The starting design was an antibody Fv, modelled against a phage gp6-like head-tail connector protein from Oscillospiraceae.

Target sequence: MAELIDQAIAYARVEEDKEAVRPIFDAAENYIINAIEQKDKAENEKNPIFCLAVEMLFAHWYDNRGAVGETGTLPFGLQSLIAQLTYSTPSAAQEGTEGI

Starting design: VH: EVQLVESGPALVKPTQTLTLTCSFSGFSVSTSGVGVSWIRQPPGKALEWLALISLNPDSNYITYSSSLKTRLTISKDTSKSQVVLTMTNMDPVDTATYYCARTVLLLEFLEKVIDLWGRGTLVTVSS VL: QPVLTQPPSASGTPGQRVTISCSGSSSNIGFNTVSWYQQVPGTAPKLLIYGDNKRPSGVPDRFSGSKSATSASLAISGLQSEDEADYYCAAQDLSLNFAWVFGGGTKLTVL

Folding the sequences together gives this model.
């Protein structure tokens, strides 16, 4: 099977060598793992929603690697993918900051 | 109302194991992205994060401070609305106020934030 | 040694504007959002700012946050005597497996 980094490279149309972009990929993967609270690499890689989420975040950071400190701007669809990976309902993700 | 209350001994002898319990209420454990962190603050000093455990029923996600990992164990009993922290081999330098705090995932940022703190419990390690 | 660097103290007079800085690195402030906590002496910390510049419900709009590169700033306008407290910045650190790192704290005195 193709490694997820190879899929991410194809998704983002990366022109550099794989090892030149591996730090961006590792950061994207770890970021998604932390958000969904699932460390099992084999199980995550079987889930196409997880793979797409990592690919989207990798592509976003790859395309913006010349921009400094843009952590508050995420791809449009990514929040929905994370909600599907972590919650039974979308409203769960909003309680922390809206827990009035 | 959302509340977190720390309980445990006020005094511990050096080398003993500290066990602290966080009793929480006012929010659902079926809500994904919600967790409990432990943070400590030595008298007159800065805050230090210790550990996080997810309250998500489908998750066994736990993280520890790397410098204290070998001394810490965190666990949950969601049926009792409790989180327990165990810290081994206590030393006078571990004297601090220990807080448990709610930690929530912010989907807007894909990041977690510590949003609500318990009142804390002072633990003194007497030499 | 706190991972994030803050000035140990700050002061101002009522009605003035005060800023508190927080300096970090690419693995914490440069990559993740900054939170700020207010701790009135003898009490637990309270979330003041999250997501670099957002206020939870109940926090007055005279508190504001900003970030540039690996540094963050808390601004308090219209300073009031009740603002006298310790202020801490915090962020998750990617290189520490998303552990929270805190600043050393800034003691704000209202003159």
């Amino acid at each position: 099977m193709a490694e997820l980094i190879d899929q991410a490279i194809a998704y983002a149309r990366v022109e550099e060598d794989k090892e030149a972009v591996r730090p961006i990929f590792d950061a994207a993967e770890n970021y998604i793992i932390n958000a969904i609270e699932q460390k099992d690499k084999a199980e995550n890689e079987k889930n196409p929603i997880f793979c797409l989420a990592v690919e989207m975040l990798f592509a976003h950071w790859y395309d913006n690697r010349g921009a400094v400190g843009e952590t508050g701007t995420l791809p449009f669809g990514l929040q929905s993918l994370i909600a599907q990976l972590t919650y039974s309902t979308p409203s769960a993700a909003q309680e922390g900051t809206e827990g009035i | 109302e959302v509340q977190l209350v720390e309980s445990g001994p006020a005094l511990v002898k050096p080398t003993q194991t500290l066990t602290l319990t966080c009793s929480f209420s006012g929010f659902s454990v079926s809500t994904s992205g919600v967790g409990v962190s432990w943070i400590r603050q030595p008298p007159g000093k800065a805050l230090e994060w210790l550990a996080l455990i997810s309250l998500n029923p489908d998750s066994n996600y736990i993280t520890y401070s790397s410098s204290l990992k070998t001394r810490l164990t965190i666990s949950k009993d969601t049926s009792k609305s409790q989180v327990v922290l165990t810290m081994t081999n206590m030393d006078p330098v571990d004297t601090a106020t220990y807080y448990c705090a709610r930690t929530v995932l912010l989907l807007e940022f894909l990041e977690k934030v510590i949003d609500l703190w318990g009142r804390g419990t002072l633990v003194t390690v007497s030499s | 040694q706190p991972v994030l660097t803050q000035p140990p103290s700050a002061s101002g007079t009522p009605g003035q504007r005060v800023t508190i800085s927080c300096s970090g690195s690419s693995s914490n402030i440069g990559f993740n959002t900054v939170s700020w906590y207010q701790q009135v002496p003898g009490t637990a910390p309270k979330l003041l700012i999250y997501g670099d510049n957002k206020r939870p419900s109940g926090v007055p709009d005279r508190f504001s946050g900003s970030k540039s590169a690996t540094s963050a700033s808390l601004a308090i306008s219209g300073l009031q005597s009740e603002d006298e407290a310790d202020y801490y910045c915090a962020a998750q650190d990617l290189s520490l497996n998303f552990a929270w790192v805190f600043g050393g704290g800034t003691k704000l005195t209202v003159l």

Every structure and outcome here is a computer prediction, and none was measured. Residues are numbered sequentially along each chain, without an antibody numbering scheme.

The heavy-chain CDR-H3 loop lay across two helical stretches of the target. Its Leu107 and Leu110 covered a largely nonpolar patch around target Ile82, while Glu111 and Lys112 hydrogen-bonded to target Tyr31 and Asn34. CDR-H2 met the target loop carrying Glu37 and Lys39, and light-chain Phe31 and Phe98 both rested against target Tyr31.

Round 1 tried heavy-chain L107W, in CDR-H3, where the leucine had packed against target Gln79 and Ile82. The binder bearing L107W was predicted to engage the target more tightly than the starting design did. The tryptophan kept the contact with Ile82, reached target Ala83, Ser88 and Ala93, and hydrogen-bonded to Gln79 through its backbone. Its broad ring probably covered surface that leucine could not reach. This variant became the parent sequence, the design on which further substitutions were made.

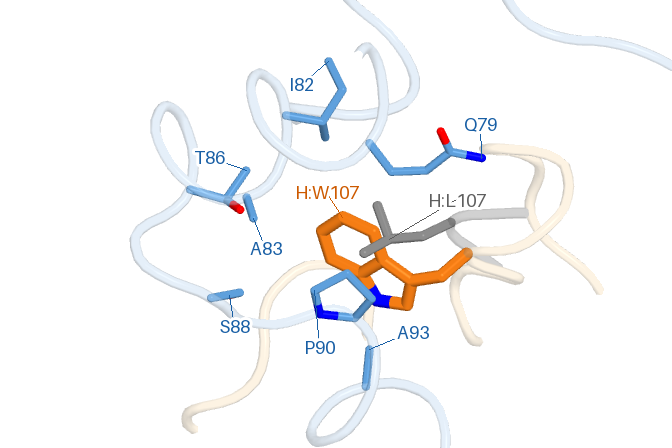
Heavy-chain L107W beside target Gln79, Ile82, Ala83 and Ser88, with the old side chain gray, the new one orange and target residues blue. Throughout, dashed lines are the polar contacts of just the one model drawn; the discussion ignores those that don't recur across predictions.

Round 2 combined heavy-chain S59G+Y61N in CDR-H2. Ser59 had grazed target Glu37, while Tyr61 had hydrogen-bonded to target Asn34 and packed against Glu37 and Lys39. Following these substitutions, the complex showed severely impaired binding in the model. Gly59 made no steady contact, and Asn61 traded the Asn34 bond for one to the Glu37 backbone. Losing tyrosine's reach may have hurt, though glycine could also have loosened the loop.

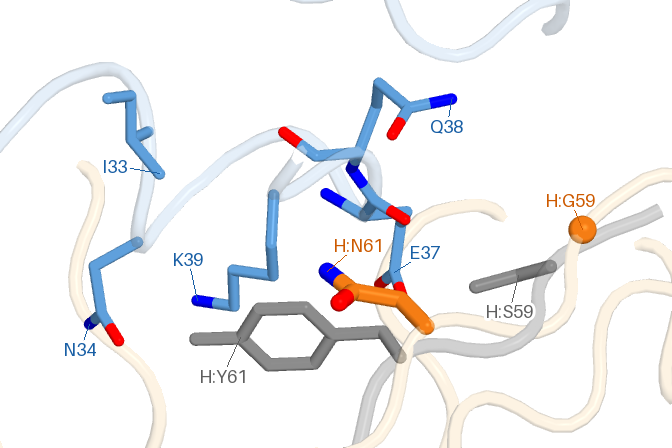
Heavy-chain S59G+Y61N near target Asn34, Glu37 and Lys39.

Round 3 paired heavy-chain W107L with light-chain F31Y, in CDR-L1. The tryptophan had covered the patch around target Ile82, and the phenylalanine had touched target Ala27, Tyr31, Trp61 and Gly69. According to the prediction, this variant bound worse than the parent sequence. The binder shifted, leaving the leucine on Ile82 alone and the new tyrosine on target Trp61 and Val68. New light-chain backbone bonds to Gly69 apparently did not make up for the lost packing.

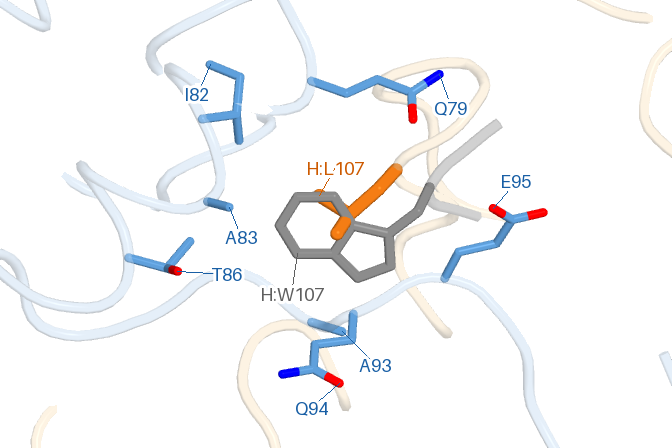
Heavy-chain W107L near target Gln79, Ile82 and Ala83.

Round 4 reversed a CDR-H3 charge with heavy-chain E111R. The glutamate had packed against target Tyr31 and hydrogen-bonded to it. The computed verdict was reduced binding. Arginine bonded instead to the Tyr31 backbone and to target Asn34, while light-chain Phe98 lost its hold on Tyr31. A shorter, acidic side chain may suit the tyrosine's hydroxyl and its crowded surroundings better.

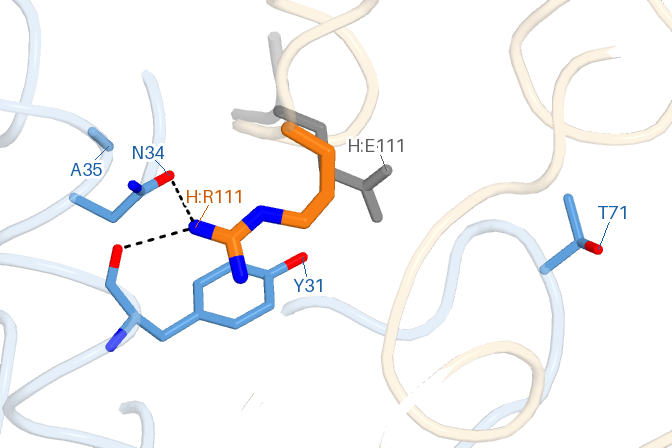
Heavy-chain E111R near target Tyr31 and Asn34.

Round 5 introduced heavy-chain L105Y+E108T, both in CDR-H3. Leu105 had only brushed target Ala35, and Glu108 had sat at the fringe of target Leu74 and Gln79. This binder was predicted to engage the target far less tightly than the parent sequence did. The model could not place it reliably, and the faint original contacts do not explain so large a loss. Either residue might help shape the loop.

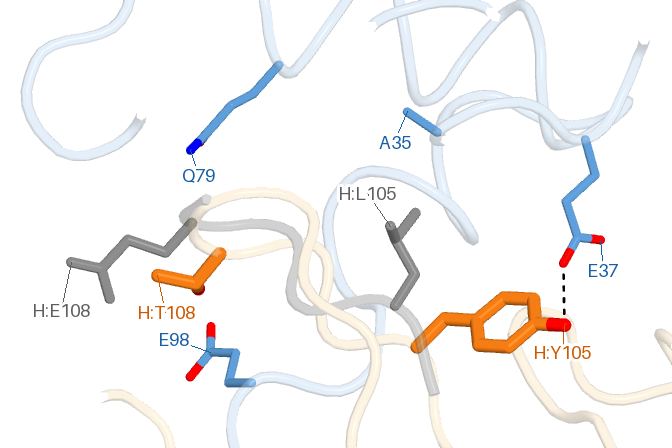
Heavy-chain L105Y+E108T with target Ala35, Glu37 and Gln79.

Round 6 tested heavy-chain K112W. This CDR-H3 lysine had formed a salt bridge with target Glu37 and a hydrogen bond to the backbone of target Asn34. Following K112W, the complex showed sharply impaired predicted binding, and no dependable pose emerged. Tryptophan cannot supply the positive charge, and its rigid bulk probably fitted this polar spot poorly.

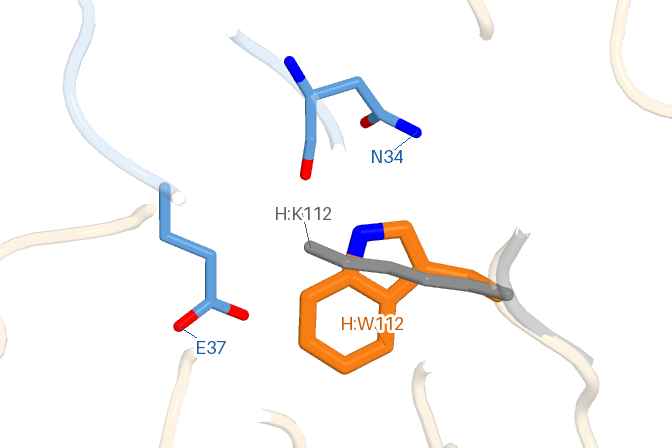
Heavy-chain K112W laid onto the parent sequence's pose, beside target Asn34 and Glu37.

Round 7 joined heavy-chain G33E, in CDR-H1, to light-chain L94K, in CDR-L3. The glycine had lain just within reach of target Glu37, and the leucine had packed against target Ala27. According to the prediction, the variant bound far worse than the parent sequence. Its position on the target was uncertain. Placing an acid near Glu37 could have caused repulsion, and lysine would be a poor partner for nonpolar Ala27, but the two effects could not be separated.

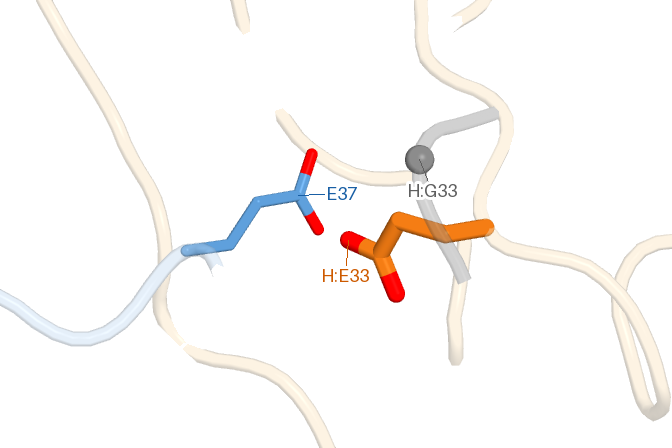
Heavy-chain G33E laid onto the parent sequence's pose, beside target Glu37.

Round 8 made heavy-chain R102L+L110T in CDR-H3. Arg102 had scarcely met target Thr97, whereas Leu110 had nestled among target Leu74, Leu78, Gln79 and Ile82. The modelled verdict was greatly reduced binding, without a trustworthy pose. Small, polar threonine would plausibly underfill that hydrophobic patch, although losing the arginine may also have disturbed the loop.

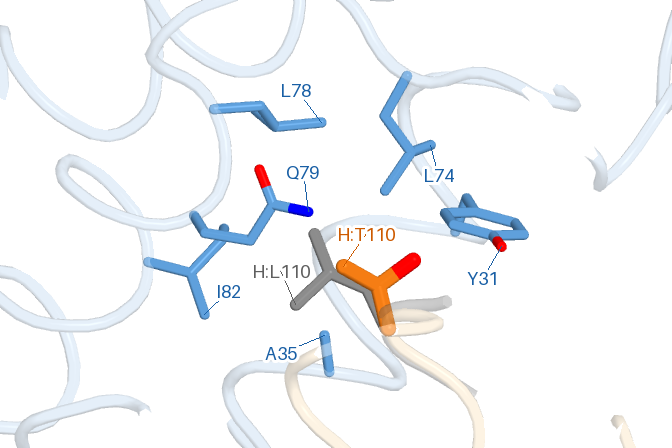
Heavy-chain L110T laid onto the parent sequence's pose, near target Leu74, Leu78, Gln79 and Ile82.

Round 9 combined heavy-chain S59A with light-chain T33A, in CDR-L1. The serine had skimmed target Glu37, and the threonine had packed against target Thr71. The binder bearing both was predicted to engage the target less tightly than the parent sequence did. Each alanine kept its predecessor's contact, so the local picture explained little. Farther away, heavy-chain Trp107 lost its backbone bond to target Gln79.

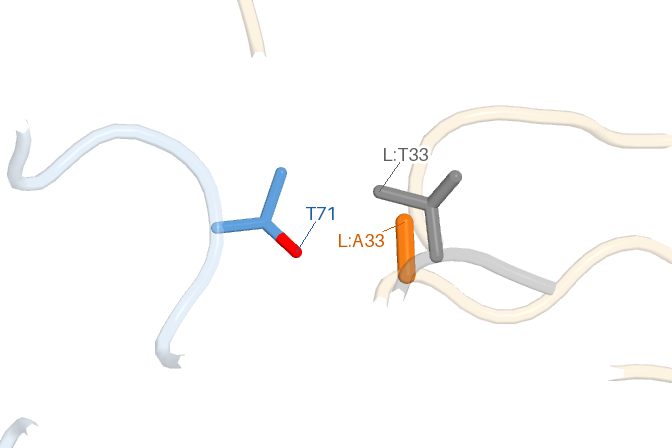
Light-chain T33A beside target Thr71.

Round 10 tried heavy-chain S59N, replacing the same serine at the edge of target Glu37. Following S59N, the complex showed improved binding in the model. Asparagine formed a hydrogen bond to Glu37, probably because its amide could donate from farther out than serine's hydroxyl. Glycine and alanine had offered no side-chain donor at all. The variant became the parent sequence.

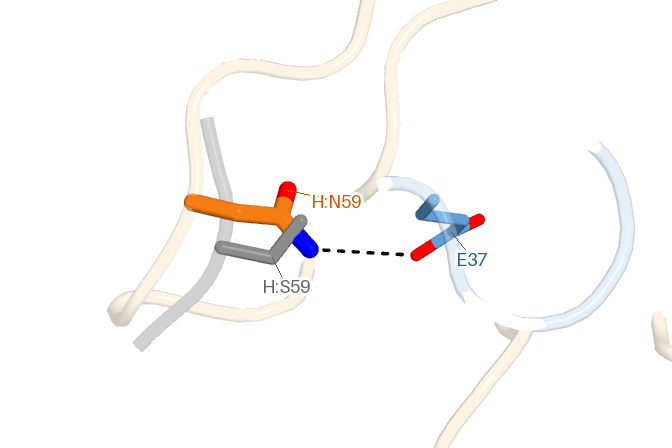
Heavy-chain S59N beside target Glu37.

Round 11 tested heavy-chain W107I. The tryptophan had packed against target Ile82, Ala83 and Ser88, with a backbone bond to Gln79. According to the prediction, the W107I variant bound worse than the parent sequence. Isoleucine reached only Gln79 and Ile82, the binder shifted, and heavy-chain Glu108 and Phe109 lost their backbone bonds to the target. Hydrophobicity alone seemed insufficient without the ring's breadth.

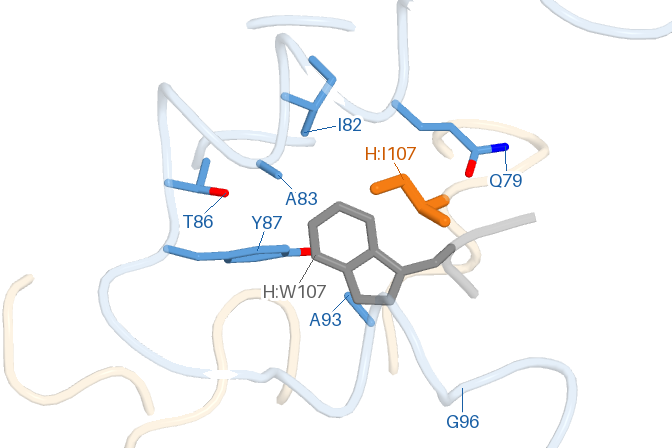
Heavy-chain W107I near target Gln79, Ile82 and Ala83.

Round 12 paired heavy-chain S54N, in CDR-H2, with light-chain N32M, in CDR-L1. The serine had hydrogen-bonded to target Glu37, and the asparagine had made only glancing contact with target Tyr31. The computed verdict was improved binding. Heavy-chain Asn54 kept the bond and added packing against Glu37, while light-chain Met32 settled against Tyr31, a natural partner for a flexible, nonpolar side chain. Backbone bonds also appeared, including one between light-chain Gly30 and target Gly69. Either substitution could have driven the gain, and both joined the parent sequence.

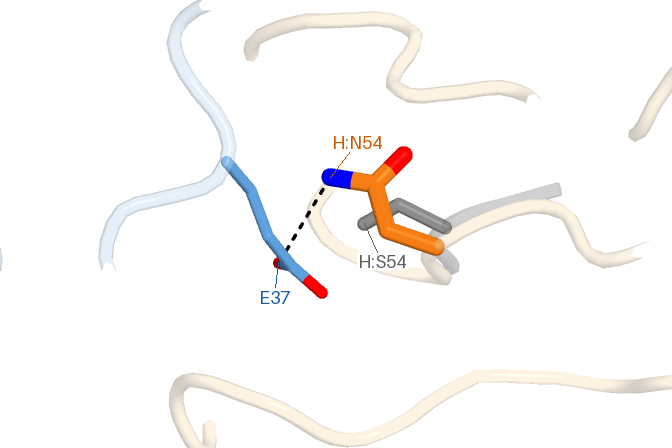
Heavy-chain S54N beside target Glu37.

Round 13 made heavy-chain N54G, at the asparagine that had bonded to and packed against target Glu37. This binder was predicted to engage the target far less tightly than the parent sequence did. Glycine hardly reached Glu37, and although neighboring backbone groups bonded to it instead, heavy-chain Tyr61 lost its bond to target Asn34. A side-chain donor, which serine and asparagine both provide, seemed important here.

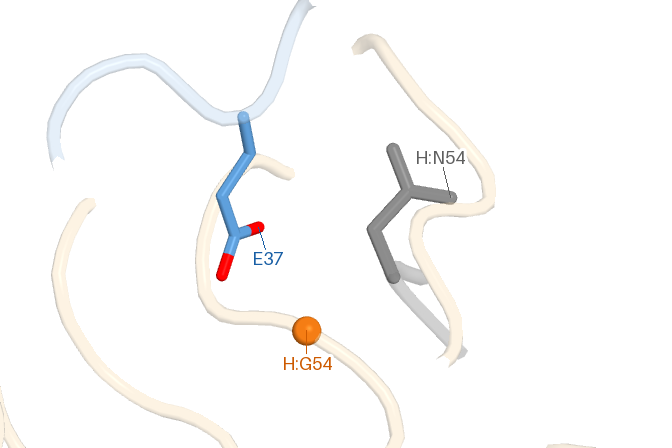
Heavy-chain N54G beside target Glu37.

Round 14 combined heavy-chain L110P with light-chain F98Y, in CDR-L3. The leucine had filled the patch at target Leu74, Leu78, Gln79 and Ile82, and the phenylalanine had lain against target Asn30, Tyr31 and Asn34. Following the pair, the complex showed heavily impaired predicted binding. In a shifted pose, proline kept only Ile82 from that patch and bonded to Tyr31 through its backbone, while the new tyrosine left Asn34 and bonded to the target's Ala27 backbone. Heavy-chain Glu111 lost its bond to Tyr31. Proline may have underfilled the patch or bent the loop, but its effect was not isolated.

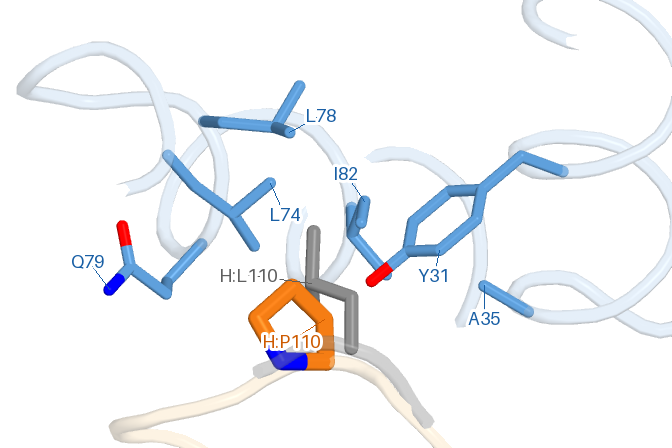
Heavy-chain L110P near target Tyr31, Leu74, Leu78 and Ile82.

Round 15 tried heavy-chain W107L on its own. The tryptophan had spanned target Gln79, Ile82, Ala83 and Ser88. According to the prediction, this variant bound worse than the parent sequence. Leucine touched only Gln79 and lacked the backbone bond, again suggesting that this surface suited a large aromatic side chain.

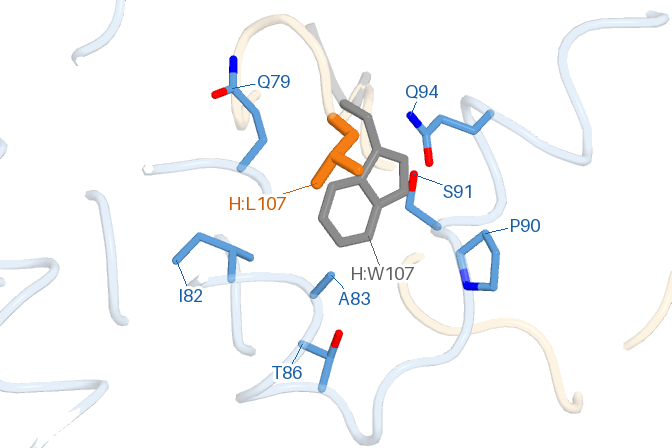
Heavy-chain W107L near target Gln79, Ile82 and Ala83.

Round 16 introduced heavy-chain N60R+E111R. Asn60, in CDR-H2, had made no lasting contact, while Glu111 had bonded to and packed against target Tyr31. The modelled verdict was reduced binding. Arg60 found no partner, and Arg111 again bonded to the Tyr31 backbone. The result fitted the preference for glutamate seen in round 4, though Arg60 may have contributed.

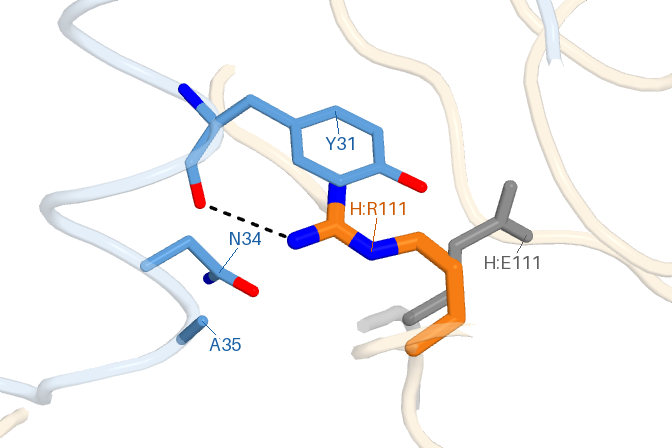
Heavy-chain E111R near target Tyr31, Asn34 and Ala35.

Round 17 tested light-chain G30D, in CDR-L1, where the glycine's backbone had bonded to that of target Gly69. The binder bearing G30D was predicted to engage the target about as tightly as the parent sequence did. Aspartate lost that bond and only brushed target Thr71, while light-chain Phe31 moved from target Tyr31 to Thr71. This edge of the interface seemed able to rearrange at little cost. The substitution was not kept.

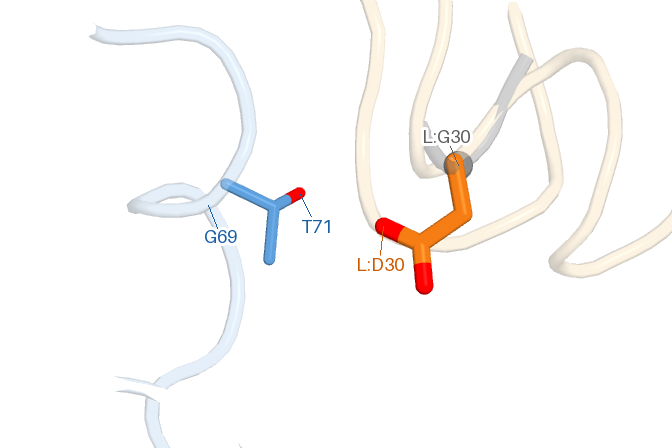
Light-chain G30D near target Gly69 and Thr71.

The best design was the one from round 12, carrying heavy-chain S54N+S59N+L107W and light-chain N32M. It was predicted to bind far better than the starting design, with a confidently modelled interface.

Final design: VH: EVQLVESGPALVKPTQTLTLTCSFSGFSVSTSGVGVSWIRQPPGKALEWLALINLNPDNNYITYSSSLKTRLTISKDTSKSQVVLTMTNMDPVDTATYYCARTVLLWEFLEKVIDLWGRGTLVTVSS VL: QPVLTQPPSASGTPGQRVTISCSGSSSNIGFMTVSWYQQVPGTAPKLLIYGDNKRPSGVPDRFSGSKSATSASLAISGLQSEDEADYYCAAQDLSLNFAWVFGGGTKLTVL

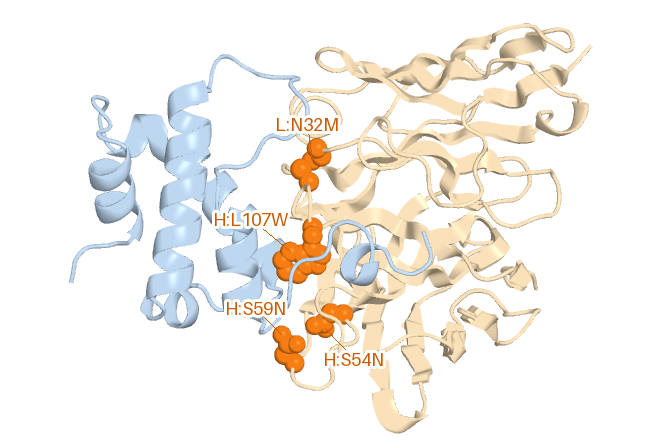
The final complex, with the target pale blue, the binder pale orange and the side chains that differ from the start as orange spheres.

The predictions favored a binder that served three parts of this target. On the helical surface around target Gln79 and Ile82, they preferred a broad tryptophan at heavy-chain 107, with Leu110 beside it reaching target Leu74 and Leu78. Around target Glu37 and Asn34, they favored positive charge and hydrogen-bond donors, supplied by heavy-chain Lys112, Asn54, Asn59 and Tyr61. At target Tyr31, the best arrangement had heavy-chain Glu111 as a hydrogen-bond partner, with light-chain Phe31, Met32 and Phe98 providing nonpolar packing.

The clearest things to avoid, on these predictions, were smaller aliphatic residues at heavy-chain 107, arginine at 111, tryptophan in place of Lys112 and glycine at 54. Replacing heavy-chain Leu110 or Tyr61 with something smaller, or putting an acid near target Glu37, also looked unfavorable, but those changes were only tested alongside other substitutions.